# Tuning a minibinder against a DUF4291 protein

The target is a eukaryotic DUF4291 domain-containing protein.

Target sequence: LSAEYDDEGVWVYQAYNEGIADWAVEHGTLGGPLFNTTRMTWIKPSFAWMLYRCGYSAKHGQERVLKLKLPHSEVASLLEACACTHGGGGSKGRVQWDPARCLYSSEGKGKSTEPRKMLRERAIQIGLSRELSERFARSILAVVDVSALARRV

Starting minibinder: SEMERAVRRVNAVLEELAEAARREDLEGIRRALRKLKRVTRGYRDEVARSDEVLREVERAISKGNKEMAVIYALLLVLSHQHIWSELLKASQ

The predicted pose of the binder on its target:
Amino acid sequence: LSAEYDDEGVWVYQAYNEGIADWAVEHGTLGGPLFNTTRMTWIKPSFAWMLYRCGYSAKHGQERVLKLKLPHSEVASLLEACACTHGGGGSKGRVQWDPARCLYSSEGKGKSTEPRKMLRERAIQIGLSRELSERFARSILAVVDVSALARRV
Amino acid sequence: SEMERAVRRVNAVLEELAEAARREDLEGIRRALRKLKRVTRGYRDEVARSDEVLREVERAISKGNKEMAVIYALLLVLSHQHIWSELLKASQ
Repeated sequence: LSAEYDDEGVWVYQAYNEGIADWAVEHGTLGGPLFNTTRMTWIKPSFAWMLYRCGYSAKHGQERVLKLKLPHSEVASLLEACACTHGGGGSKGRVQWDPARCLYSSEGKGKSTEPRKMLRERAIQIGLSRELSERFARSILAVVDVSALARRV
Repeated sequence: SEMERAVRRVNAVLEELAEAARREDLEGIRRALRKLKRVTRGYRDEVARSDEVLREVERAISKGNKEMAVIYALLLVLSHQHIWSELLKASQ
């Protein structure tokens, strides 16, 4: 289980369509008229897992991949909400565990959408309901567009 | 049942671990980890998939990285909640 972090916070990944991603890059956060928090959002600390989930940028509406920095306290608060067994917090967030994936195909680079090899380690997804998703969006410290990198792997 | 009693013991320690994490209490986290190892001793194979997260808690504590120790401790709580929910379900 690897996560990227520094003194300011922890990085997570999410895929978005072009409009949402363009707005986010311009403003340094999530938001704007196309951004919708009414559906459950799944954020991912693993770049390789993010690419697996978005079909290596081939899935409709998931053509752009953003790297998003959250304060440590927000990550802790989100995880605490997932661990709560009552009071709505746990039902508003949850963690899913899946086999981690290799970043690169065994046959080298290309435009292949073939799932990469599974690893023994686990990757996680953090699922956020509406309320947590809105808080998540307001907490973003930095946005980095890694779509070009995602297309090269 | 024996599984139900084991789950109650583990859940009590998970609550202690989560509370220590909430208080950012590294010594409290360390104490809870020792208890968790003790109450899960008979289930080493079943809990082995949480070992990576446990190592990250210990590493963060050893580096004095309170923020990541809290984050990984909460992930460890969640990992065990998942494991023990599955074990209890399978025992019924």

The structures and binding effects described here may be plausible, but all are computed predictions rather than measurements.

## 1. What does L75T+L78E do?

L75T+L78E is predicted to destabilize the complex severely. In the starting design, both leucines project from the binder's fourth helix: L75 meets target L79 and I124, while L78 lies against target L79, C82, A83 and V95. The mutant has no reliable placement on the target. Polar and charged groups probably shed water too reluctantly to suit this greasy surface, though neither mutation is tested alone. The starting sequence remains the working design.

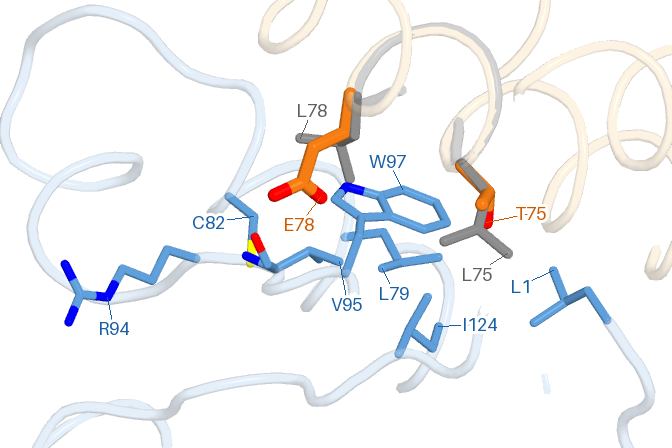
L75T+L78E overlaid on the earlier pose, with old side chains gray, new ones orange and target residues, including L79, V95 and I124, blue. These views use one predicted model apiece and draw its polar contacts as dashes; the description keeps to bonds found in a majority of the models.

## 2. How does S1G+Y72F fare?

With S1G+Y72F, the modelled interaction gets stronger. Binder position 1 makes no lasting contact before or after. On helix 4, Y72 only grazes target L1, A3 and Y5, whereas F72 settles against them, and binder E56 also gains contact with target L1. Dropping the hydroxyl may help the ring fit, although its effect isn't separated from that of S1G. Both mutations enter the working design.

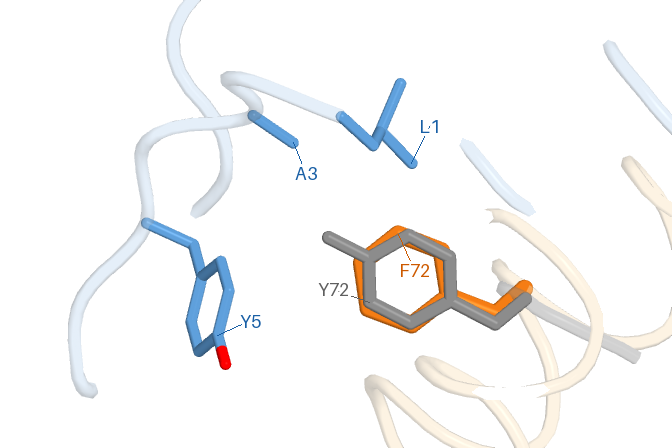
Y72F beside target L1, A3 and Y5.

## 3. What happens with E56N+L78A?

E56N+L78A is predicted to be tolerated, with little overall change. On helix 3, N56 only brushes target L1, where glutamate made fuller contact. Of leucine's target partners, A78 retains only V95. Binder L74 also loses target L79 and E80, while binder L75 gains target W97, which may partly compensate. Neither mutation is kept.

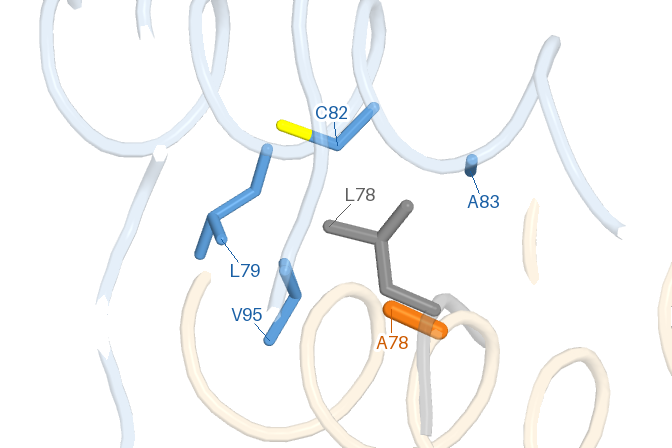
L78A with target L79, C82, A83 and V95.

## 4. What comes of M68I+I71V?

The modelled interaction gets weaker with M68I+I71V. On helix 4, M68 reaches target Y5, V10 and H72, but isoleucine keeps only Y5. Trimming I71 to valine preserves target H72 and V75 but gives up A76. Binder E56 and L74 also lose target L1 and E80, respectively. Both replacements are hydrophobic, so shorter reach is a likely cause. The pair is dropped.

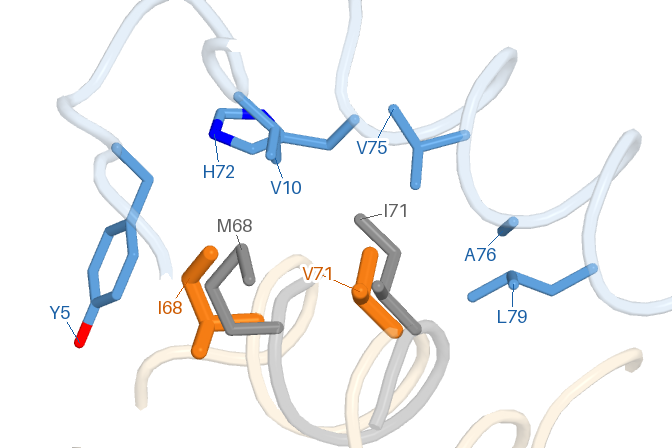
M68I+I71V among target Y5, V10, H72, V75 and A76.

## 5. Where does S79A+H82R lead?

S79A+H82R is predicted to stabilize the complex. Both helix 4 positions touch target W97 before and after, while binder E56 loses target L1, so the contacts offer no clear explanation. Alanine favors helices and is less polar than serine, and arginine can lie along an aromatic ring. Either could contribute, and both join the working design.

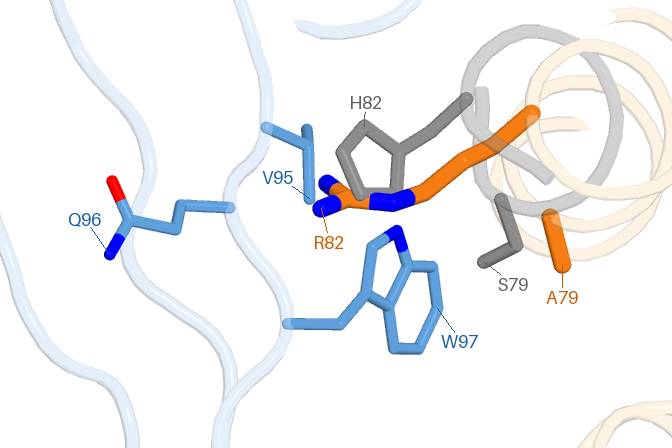
S79A+H82R near target V95, Q96 and W97.

## 6. What is the effect of I71W?

I71W is predicted to be highly damaging. Isoleucine nestles against H72, V75 and A76 on a target helix, but with tryptophan no dependable binding arrangement emerges. The large, rigid ring probably cannot fit between the helices. The working design keeps I71.

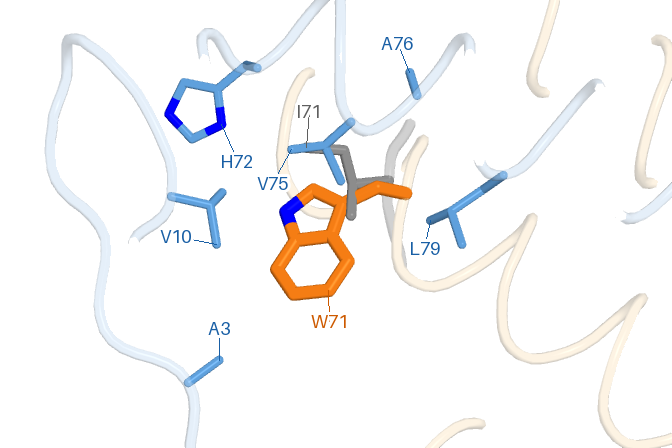
I71W with target H72, V75, A76 and L79.

## 7. What does K63R do?

K63R is predicted to be advantageous and is carried forward. Neither lysine nor arginine at this helix 3 position touches the target consistently, and the charge is unchanged. The contacts don't explain the gain, though an effect within the binder is possible.

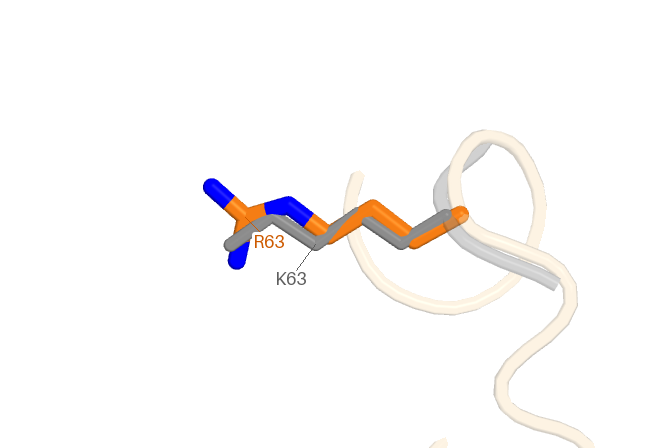
K63R, with no target residue close enough to draw.

## 8. How does F72S+L74I fare?

F72S+L74I makes the modelled interaction much weaker. In the working design, F72 rests on target L1 and Y5, and L74 on target A76, L79 and E80. The mutant cannot be placed with confidence. Serine removes the aromatic surface, while isoleucine branches closer to the helix backbone than leucine. Either could upset the fit, and neither is kept.

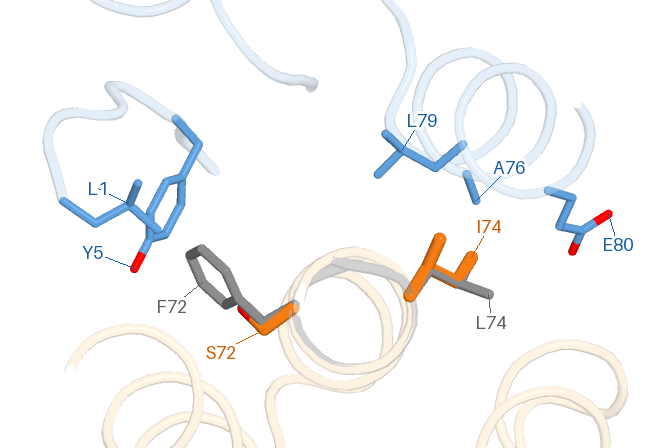
F72S+L74I overlaid on the earlier pose, with target L1, Y5, A76, L79 and E80.

## 9. What happens with Q81I?

Q81I is predicted to destabilize the complex sharply. Q81, on helix 4, forms a hydrogen bond to the backbone of target A83. Isoleucine's side chain cannot do so; it touches target H86 instead, and the binder shifts. The bond probably helps position this end of the helix, and Q81 stays.

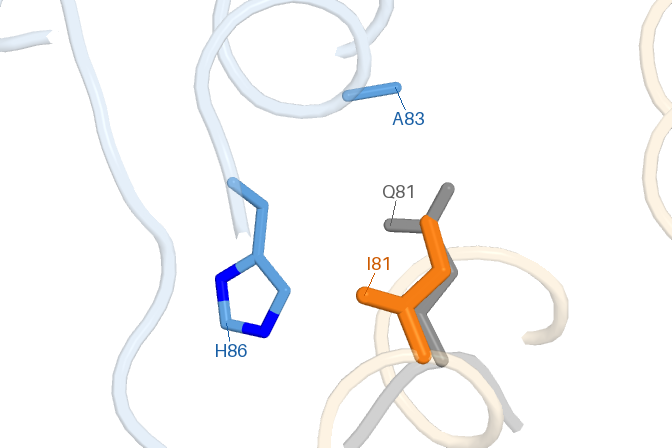
Q81I beside target A83 and H86.

## 10. What comes of L78M?

L78M is predicted to be damaging. Methionine meets the same target residues as leucine (L79, C82, A83 and V95), but binder Q81 loses its hydrogen bond to target A83. Since alanine is tolerated here in design 3, the trouble may be a longer side chain nudging the helix out of place. Leucine is retained.

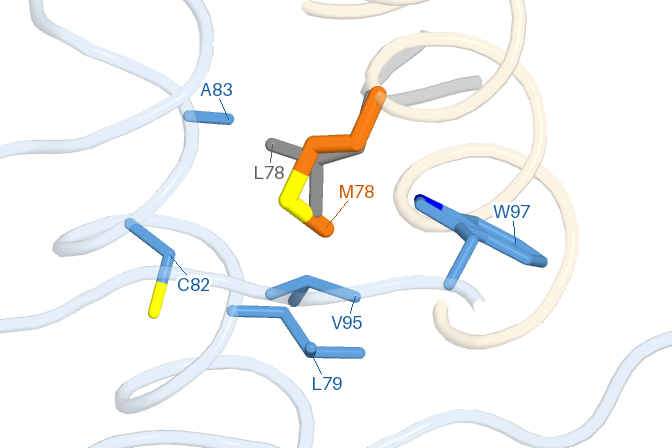
L78M against target L79, C82, A83 and V95.

## 11. What is the effect of E52I?

The modelled interaction gets far weaker with E52I. From helix 3, E52 forms hydrogen bonds to the backbone of target L1 and R122 and lies against target L1 and E121. Isoleucine keeps only the packing with L1, suggesting that nonpolar contact cannot replace a hydrogen bond acceptor here. The mutation is discarded.

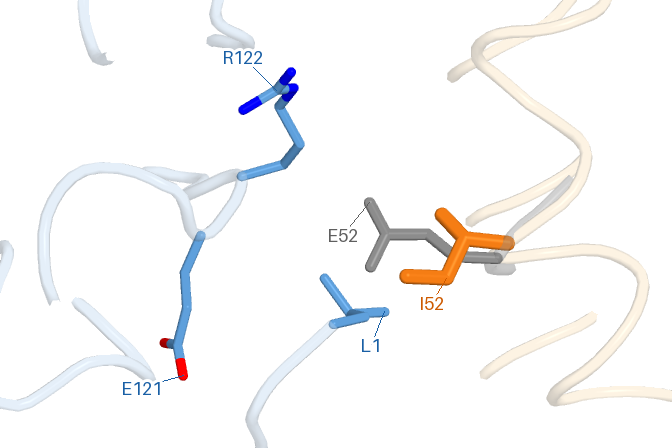
E52I near target L1, E121 and R122.

## 12. Where does F72W+L78F lead?

F72W+L78F is predicted to be severely damaging. F72 normally sits against target L1 and Y5, and L78 against target L79, C82, A83 and V95. Enlarging both leaves no convincing bound structure. Crowding is a reasonable guess, but it can't be pinned on either position. The working design is unchanged.

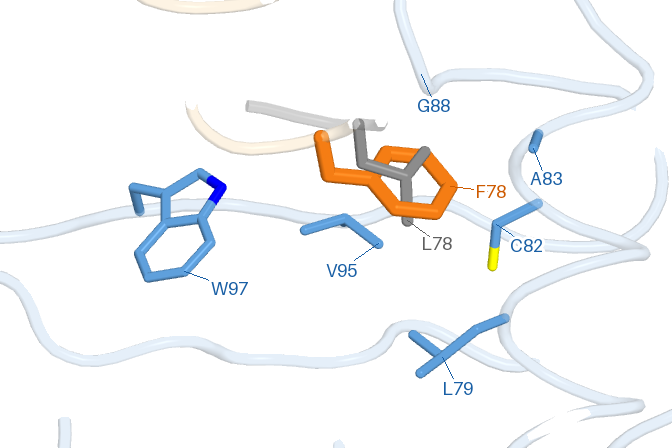
L78F among target L79, C82, A83, V95 and W97.

## 13. What does M68R do?

M68R is predicted to destabilize the complex greatly. Methionine lies against target Y5 and V10, whereas the arginine design finds no trustworthy position on the target. A charged tip is probably costly to bury against these largely nonpolar side chains. M68 stays.

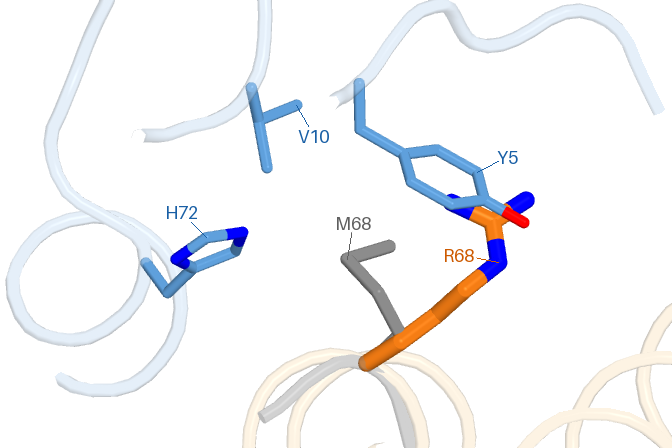
M68R overlaid on the earlier pose, with target Y5, V10 and H72.

## 14. How does I71E+Q81E fare?

With I71E+Q81E, the modelled interaction gets much weaker. The binder docks differently, giving up I71's contacts with target H72, V75 and A76 and Q81's bond to target A83. E71 instead forms hydrogen bonds to target S46 and the backbone of F47 and A48, plus a salt bridge to target R122. E81 pairs with target R116. The added charges probably suit the original site poorly, and the new contacts don't appear to compensate. Both mutations are dropped.

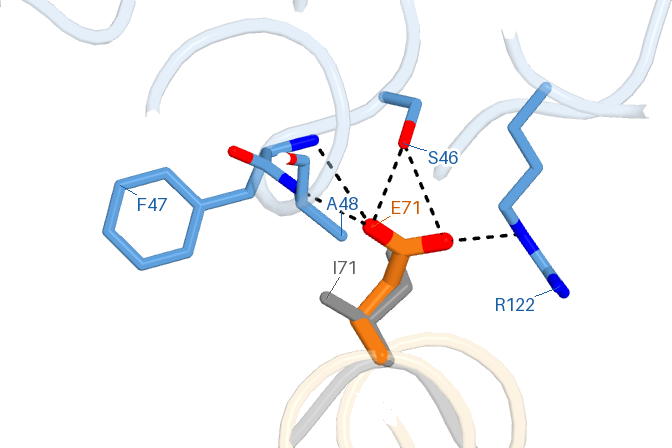
I71E near target S46, F47, A48 and R122, with the old binder overlaid on the new pose.

## 15. What happens with E52D?

E52D is predicted to be roughly neutral. The shorter aspartate keeps the hydrogen bond to the backbone of target L1, but loses the bond to target R122 and the packing on target L1 and E121. Binder R59 gains a hydrogen bond to target Y5, which may offset this. Alongside E52I, the result suggests that an acceptor matters more than length. The working design keeps E52.

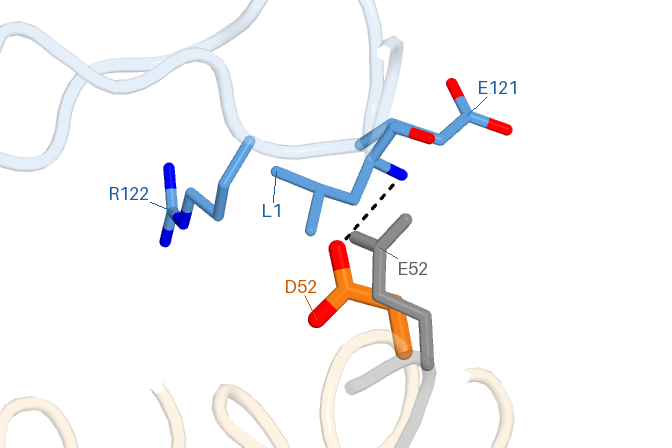
E52D beside target L1, E121 and R122.

## What does this target want from a binder?

The best overall is design 7, which carries S1G+K63R+Y72F+S79A+H82R. It is predicted to form a far more stable complex than the starting design, with a confidently modelled interface.

Final sequence: GEMERAVRRVNAVLEELAEAARREDLEGIRRALRKLKRVTRGYRDEVARSDEVLREVERAISRGNKEMAVIFALLLVLAHQRIWSELLKASQ

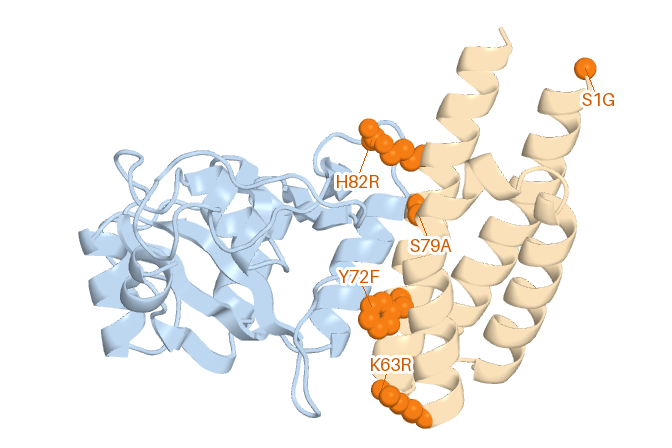
The final complex, with the target pale blue, the binder pale orange and side chains that differ from the start as orange spheres.

The predictions favor a closely fitted hydrophobic face on binder helix 4. It offers a long, uncharged M68 to target Y5 and V10, a medium-sized I71 to target H72, V75 and A76, and a phenyl ring at 72 to target L1 and Y5. Binder leucines 74, 75 and 78 cover the surface around target L79, V95, W97 and I124, although alanine at 78 is tolerated alongside E56N. Binder A79 and R82 are favored as a pair against target W97.

The models also prefer hydrogen bonds to the target's backbone, from an acidic residue at binder position 52 and glutamine at 81. Away from the interface, they favor binder R63 for unclear reasons.

They disfavor replacing either hydrogen-bonding residue with isoleucine, bringing charge into the hydrophobic face, shortening the reach of binder positions 68 and 71 together, and combining F72S with L74I. Longer or bulkier side chains at 71 or 78 are also predicted to be poor choices, even when hydrophobic.